# Designing a minibinder for a Hyellaceae acyl carrier protein

Target acyl carrier protein: MVSETVGNIVSNCLDIEPEHVTPTANLANDLGMDSLSWQELLITLEERFAIQISDEIAGTLVTVQELIERVVLIIQAKNKQSLQLQL

Starting binder: SNLTPAEREELGRQIRRVRKALIRATRRASPELAERLLREAKRARREDPALRDDIEAVRWMIEYVIREGGETPEVRAIREEYERLRRRAQ

Predicted structure:
Amino acid sequence: MVSETVGNIVSNCLDIEPEHVTPTANLANDLGMDSLSWQELLITLEERFAIQISDEIAGTLVTVQELIERVVLIIQAKNKQSLQLQL
Amino acid sequence: SNLTPAEREELGRQIRRVRKALIRATRRASPELAERLLREAKRARREDPALRDDIEAVRWMIEYVIREGGETPEVRAIREEYERLRRRAQ
């Protein structure tokens, strides 16, 4: 679901095997995330889920699990806001 | 000109925003070109130490997009902003 989709995007952006994208993996230190791949990742996530991830929020994320959890929270907040506007 | 450390850091942020705009513009126009751009930029960065500098890397990326996909009005605006920022770095 969201976690699987995020994991696939991470593996593609970093050109690494999916099995290396574990929840506890450190994005920079374990998986080699750099400035360009980070930017590709954030843009891809924003487009895939129709969300916005600020650079400030992105800078707080260290592990794959933290990234997934933050994406889930942002999606949930967007869905709640959209429902409230419809009502 | 000689930039303070704070000014150089802000210039770096502005260059990265230009990169973001380029990637988004390219993906909107051609998802396939954007995929090639990102793959080739990552490869070039590994092979050429000069491209670890974001200013040089973004110039390379803009040139790649123009060469492979042409200069749309949106890409031209991005290139012009890049040139403005590059002049500040000199």

All structures here are computed, and every effect on binding comes from a calculation, not an experiment.

## D54Q

Q: What happens if the binder's D54, in helix 3, becomes glutamine?

A: The modelled interface deteriorates sharply, and the variant cannot be placed reliably on the target. D54 only grazes target S35, so its contacts do little to explain the loss. The starting binder remains the working design.

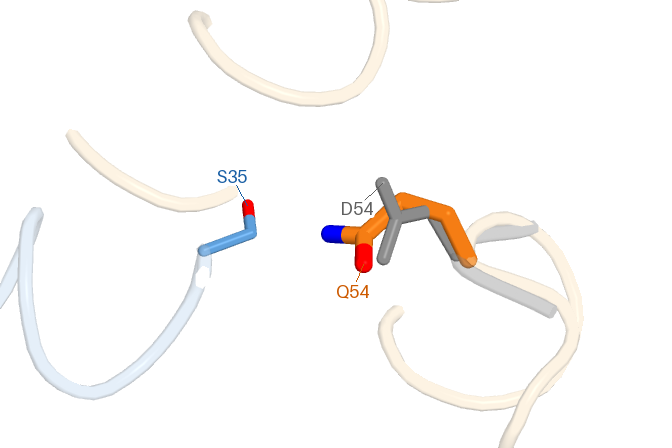
D54Q near target S35, laid onto the earlier pose, with the old side chain gray, the new one orange and target residues blue. Throughout, dashed lines are the polar contacts of just the one model drawn; the text counts only contacts that most of the models share.

## R24I

Q: How does isoleucine compare with arginine at position 24, in binder helix 1?

A: The modelled interface improves. R24 lies against target I43 and forms a salt bridge with target E46, whereas I24 keeps only the I43 contact. A compact hydrophobic partner for I43 seems worth more here than the charge pair. R24I enters the working design.

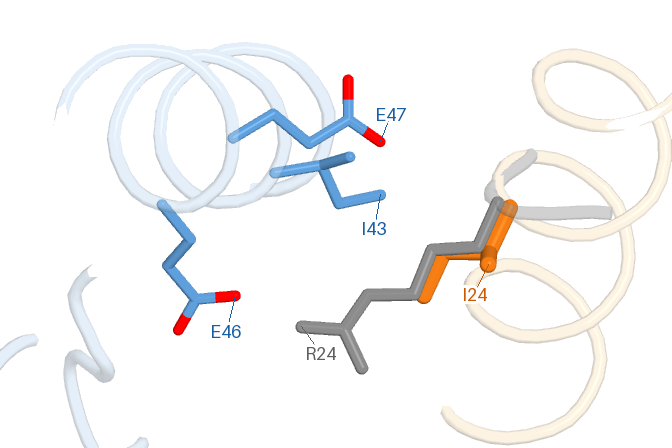
R24I beside target I43, E46 and E47.

## I24R + R52A

Q: What if arginine returns to 24 while the binder's loop residue R52 becomes alanine?

A: This pair makes the modelled interface deteriorate. R24 regains its bridge to target E46, while binder R27 loses a hydrogen bond to target T44. Position 52 has no lasting target contact either way, so giving up isoleucine is the likelier cause. I24 stays.

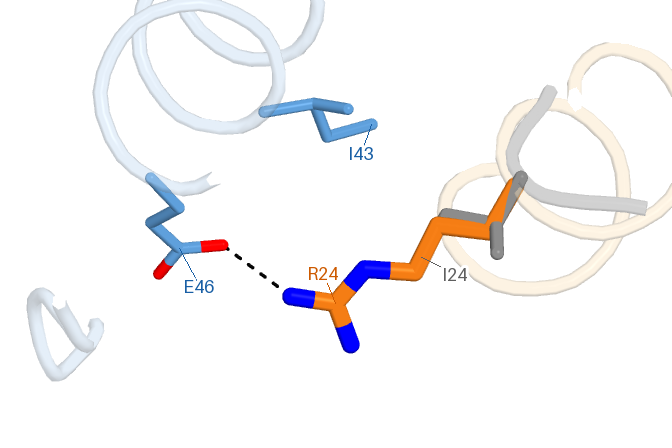
I24R beside target I43 and E46.

## K20R

Q: Does it matter whether lysine or arginine occupies position 20 in binder helix 1?

A: With arginine, the modelled interface deteriorates. Both side chains rest against target Q39 and I43, and arginine adds a salt bridge to E46. These contacts do not explain the decline, and the working design keeps lysine.

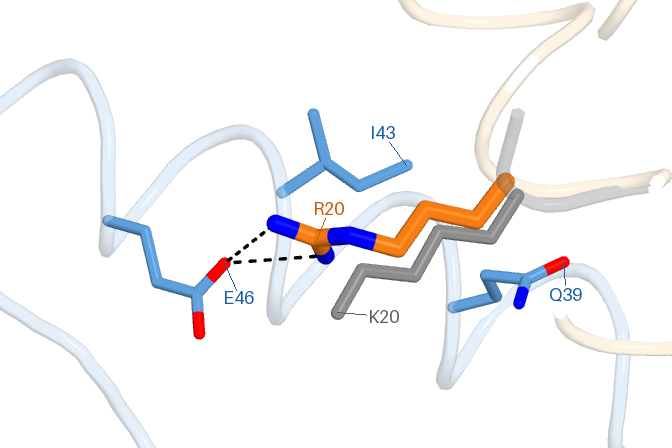
K20R with target Q39, I43 and E46.

## R16K + I23V + L38K

Q: How does the binder respond to two conservative replacements in helix 1 and a lysine in helix 2?

A: The modelled interface deteriorates severely, leaving no trustworthy pose. Previously, R16 made a backbone hydrogen bond to target Q39, I23 met target I43, and L38 lay against target E40. Shortening I23 or putting a charge at 38 could disrupt packing, but neither is isolated. All three are dropped.

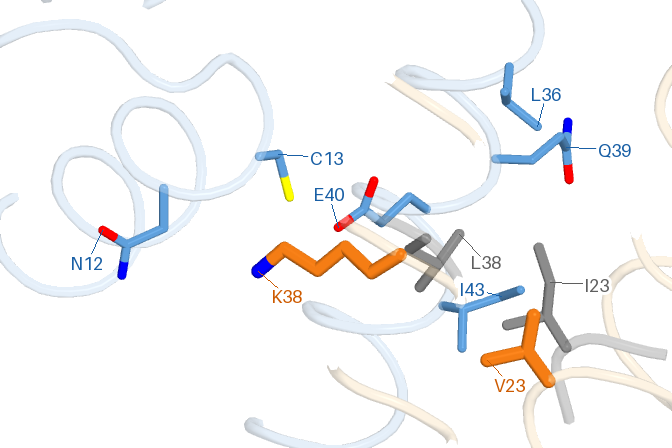
L38K and I23V among target residues including L36, E40 and I43.

## I24Y + L38V

Q: What follows from a larger side chain at binder position 24 and a smaller one at 38?

A: A large deterioration of the modelled interface follows, with no dependable placement. Tyrosine may be too bulky where I24 meets target I43, or valine too short to reach target E40 as L38 does. The working design stands.

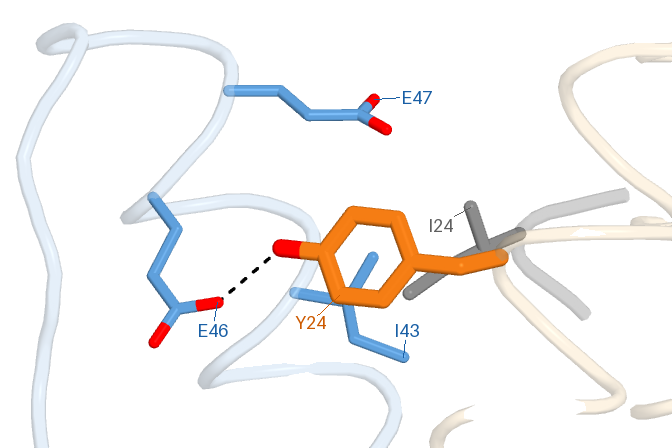
I24Y beside target I43, E46 and E47.

## D54S

Q: What does a small polar serine do at binder position 54?

A: The modelled interface deteriorates greatly, and the pose becomes uncertain. Both a longer and a shorter neutral residue now fare badly here. Aspartate's charge or shape may therefore matter more than its faint contact with target S35 suggests. D54 stays.

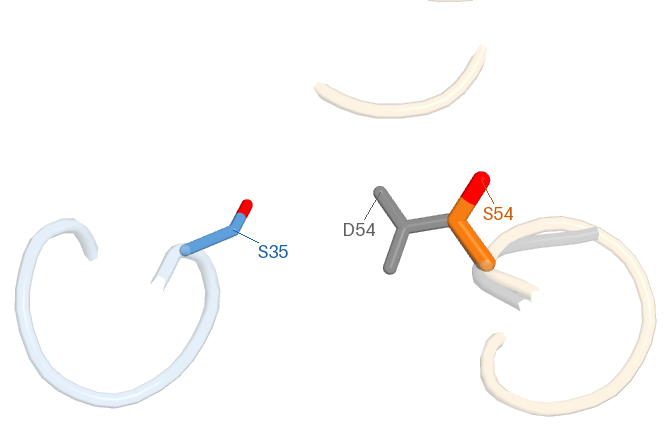
D54S near target S35, laid onto the earlier pose.

## R19M + R27L + T72S

Q: What if two arginines in binder helix 1 turn hydrophobic and loop residue T72 becomes serine?

A: The modelled interface improves. M19 gives up arginine's hydrogen bonds to target S35 and Q39 but still nestles against L36 and Q39. L27 loses the hydrogen bond to target T44 and the salt bridge to E47, only brushing I43 and E47. Position 72 makes no stable target contact.

Elsewhere, binder R45 and D54 gain hydrogen bonds to target S35, and binder K42 meets target L36, while binder R16 and K20 lose contacts with target Q39. Methionine may suit L36 and free S35 for other partners, but credit belongs to the set. All three are carried forward.

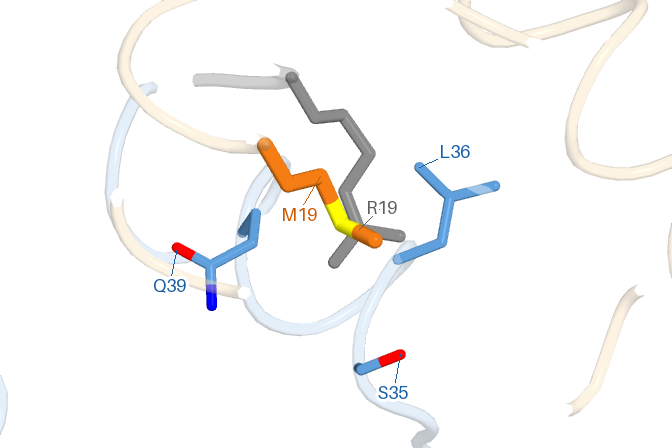
R19M with target S35, L36 and Q39.

## A41L + R45S

Q: In binder helix 2, what comes of enlarging A41 and shortening R45?

A: The modelled interface deteriorates heavily, and no convincing pose emerges. A41 sits at the edge of target L36, where leucine may not fit. Serine also cannot reproduce R45's salt bridge to target D34 and may not reach S35. Either could matter, and neither is kept.

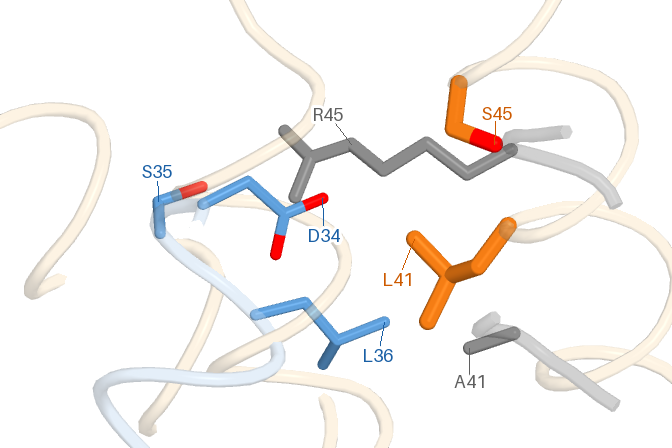
R45S and A41L near target D34, S35 and L36, laid onto the earlier pose.

## K20R + E74D

Q: How does K20R fare in the current binder, paired with E74D in helix 4?

A: This time the modelled interface improves. Lysine and arginine both lie against target I43 and bridge to E46, and position 74 has no persistent target contact, so the contacts offer no clear reason. Since K20R alone was unfavorable earlier, the changed background or E74D may be responsible. Both join the working design.

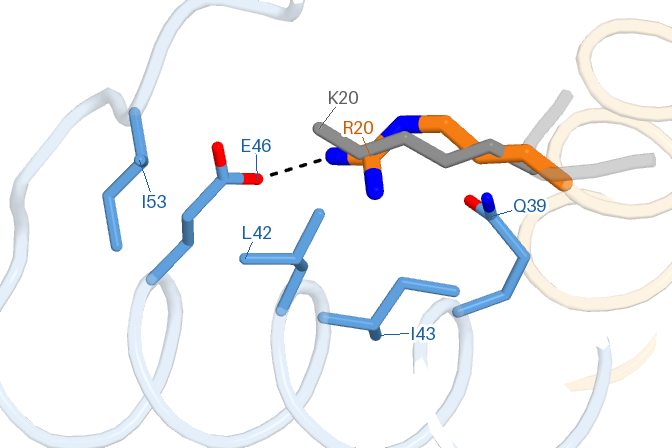
K20R among target residues including Q39, I43 and E46.

## I23Q + I24A + L27F

Q: What is the effect of reshaping the part of binder helix 1 that faces target I43?

A: The modelled interface deteriorates markedly. Q23 still meets I43 but is polar, A24 scarcely reaches it, and F27 settles against target E47. Binder R20 loses I43 and gains a bridge to target D55, while binder R46 loses its bridge to target D15. Poorer hydrophobic cover for I43 is a plausible cause, despite new contacts near target S35 and L36. The variant is set aside.

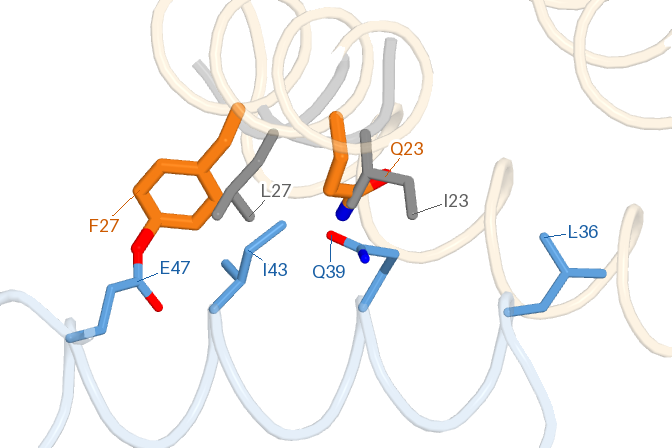
I23Q and L27F with target L36, Q39, I43 and E47.

## R20N

Q: What changes with asparagine at binder position 20?

A: The modelled interface deteriorates steeply. N20 hydrogen-bonds to target Q39 but loses arginine's contact with I43 and its bridge to E46. The position appears to need a long side chain with a positive tip, so R20 remains.

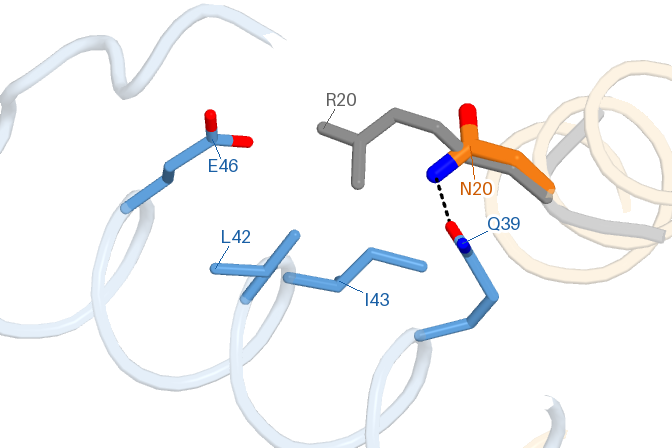
R20N with target Q39, L42, I43 and E46.

## L27Q + R45V

Q: What if the binder takes glutamine at 27 and valine at 45?

A: The modelled interface is essentially unchanged. Q27, like leucine, only skims target I43 and E47. V45 loses the bridge to target D34 and the hydrogen bond to S35. Binder M19 gains contact with target S35 and binder R20 bridges to target D55, perhaps compensating. R45 thus looks dispensable here, which casts more suspicion on the earlier A41L. The working design is retained.

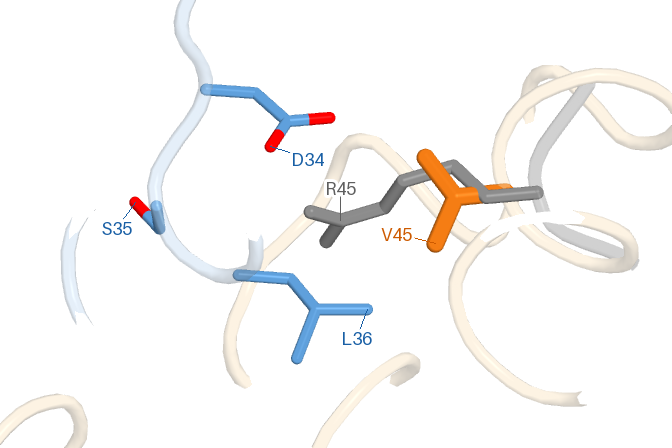
R45V near target D34, S35 and L36.

## R17Q + R46I + M61I

Q: How do replacements spread across the binder's first three helices play out?

A: Together they make the modelled interface deteriorate. Position 17 stays marginal to target D55, I46 loses arginine's bridge to target D15, and I61 only grazes target L36, which methionine packed against. Binder R45 gains contact with L36 as binder K42 loses it. The lost bridge and looser packing are both plausible causes. None is adopted.

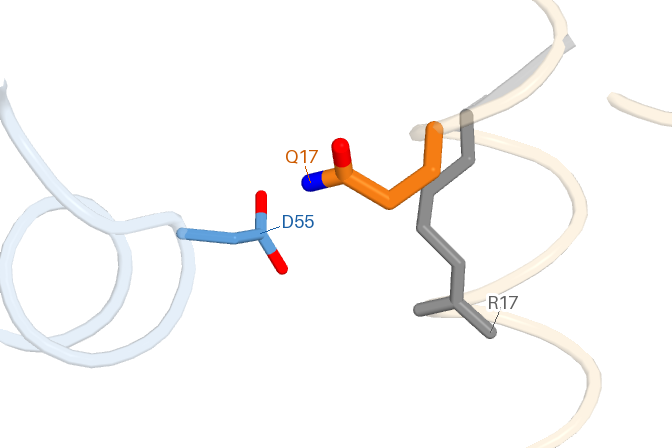
R17Q near target D55.

## R20V + A41L

Q: What happens with valine at binder position 20 and leucine at 41?

A: The modelled interface deteriorates drastically, without a reliable pose. Valine cannot form R20's bridge to target E46, and leucine may crowd target L36. A41L appears in both variants beside another suspect replacement, so its own cost is unresolved. R20 and A41 stay.

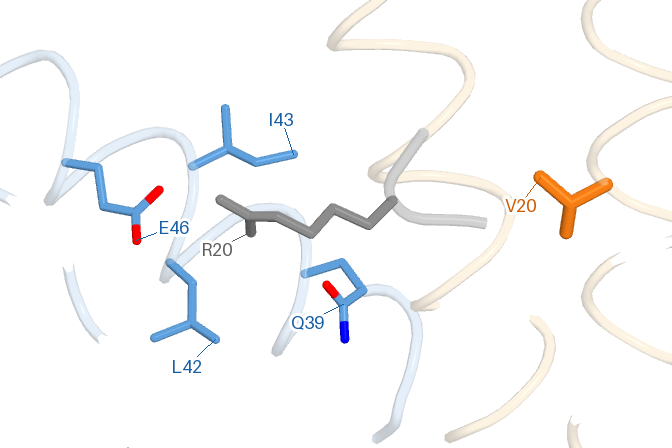
R20V near target Q39, L42, I43 and E46, laid onto the earlier pose.

## M19F + R20K + K42M

Q: How does the binder handle phenylalanine at 19, lysine at 20 and methionine at 42?

A: The modelled interface deteriorates badly, and the binder's position is uncertain. Phenylalanine may fit target L36 and Q39 less readily than flexible methionine. M42 cannot supply K42's salt bridge to target E40 or its hydrogen bond to the target's C13 backbone. K20 is a weaker suspect, having served in earlier working designs. All three are discarded.

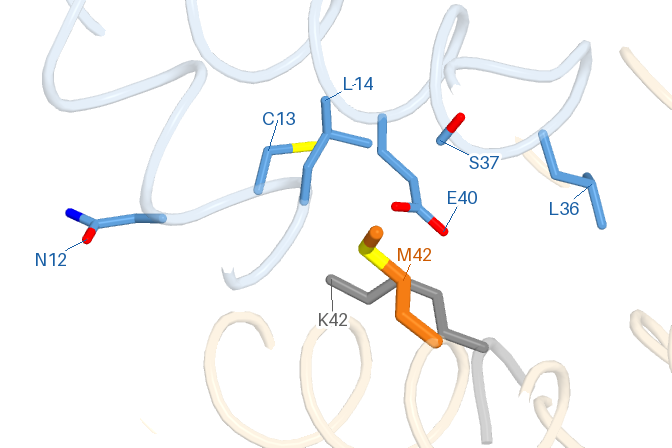
K42M among target residues including C13, L36 and E40.

## What this target wants

The best design carries R19M + K20R + R24I + R27L + T72S + E74D. Its modelled interface is confidently predicted and greatly improved over the start.

Final binder: SNLTPAEREELGRQIRRVMRALIIATLRASPELAERLLREAKRARREDPALRDDIEAVRWMIEYVIREGGESPDVRAIREEYERLRRRAQ

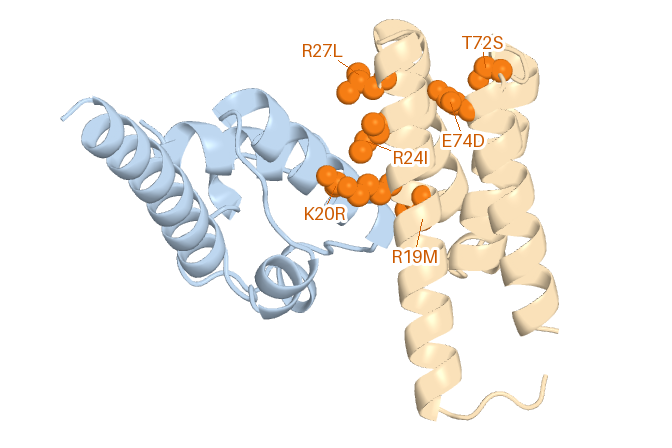
The final complex, with the target pale blue, the binder pale orange and side chains that differ from the start as orange spheres.

The predictions favor hydrophobic cover for two target residues: binder I23 and I24 against I43, and binder M19 and M61 against L36. Around these, they favor long, positive binder side chains reaching the target's acids: R20 to E46, K42 to E40 and R46 to D15. Binder L38 also rests against target E40, while binder R16 and D54 meet target S35. Binder R45 pairs with target D34 but seems negotiable, as does position 27.

The clearest predicted penalties come from replacing binder D54 with glutamine or serine, or R20 with asparagine. Evidence from combined replacements also cautions against added bulk at 41, tyrosine or alanine at 24, and changes at 23, 38 or 42. An extra salt bridge is no guarantee of a better modelled interface: at binder position 24, the predictions prefer isoleucine without one.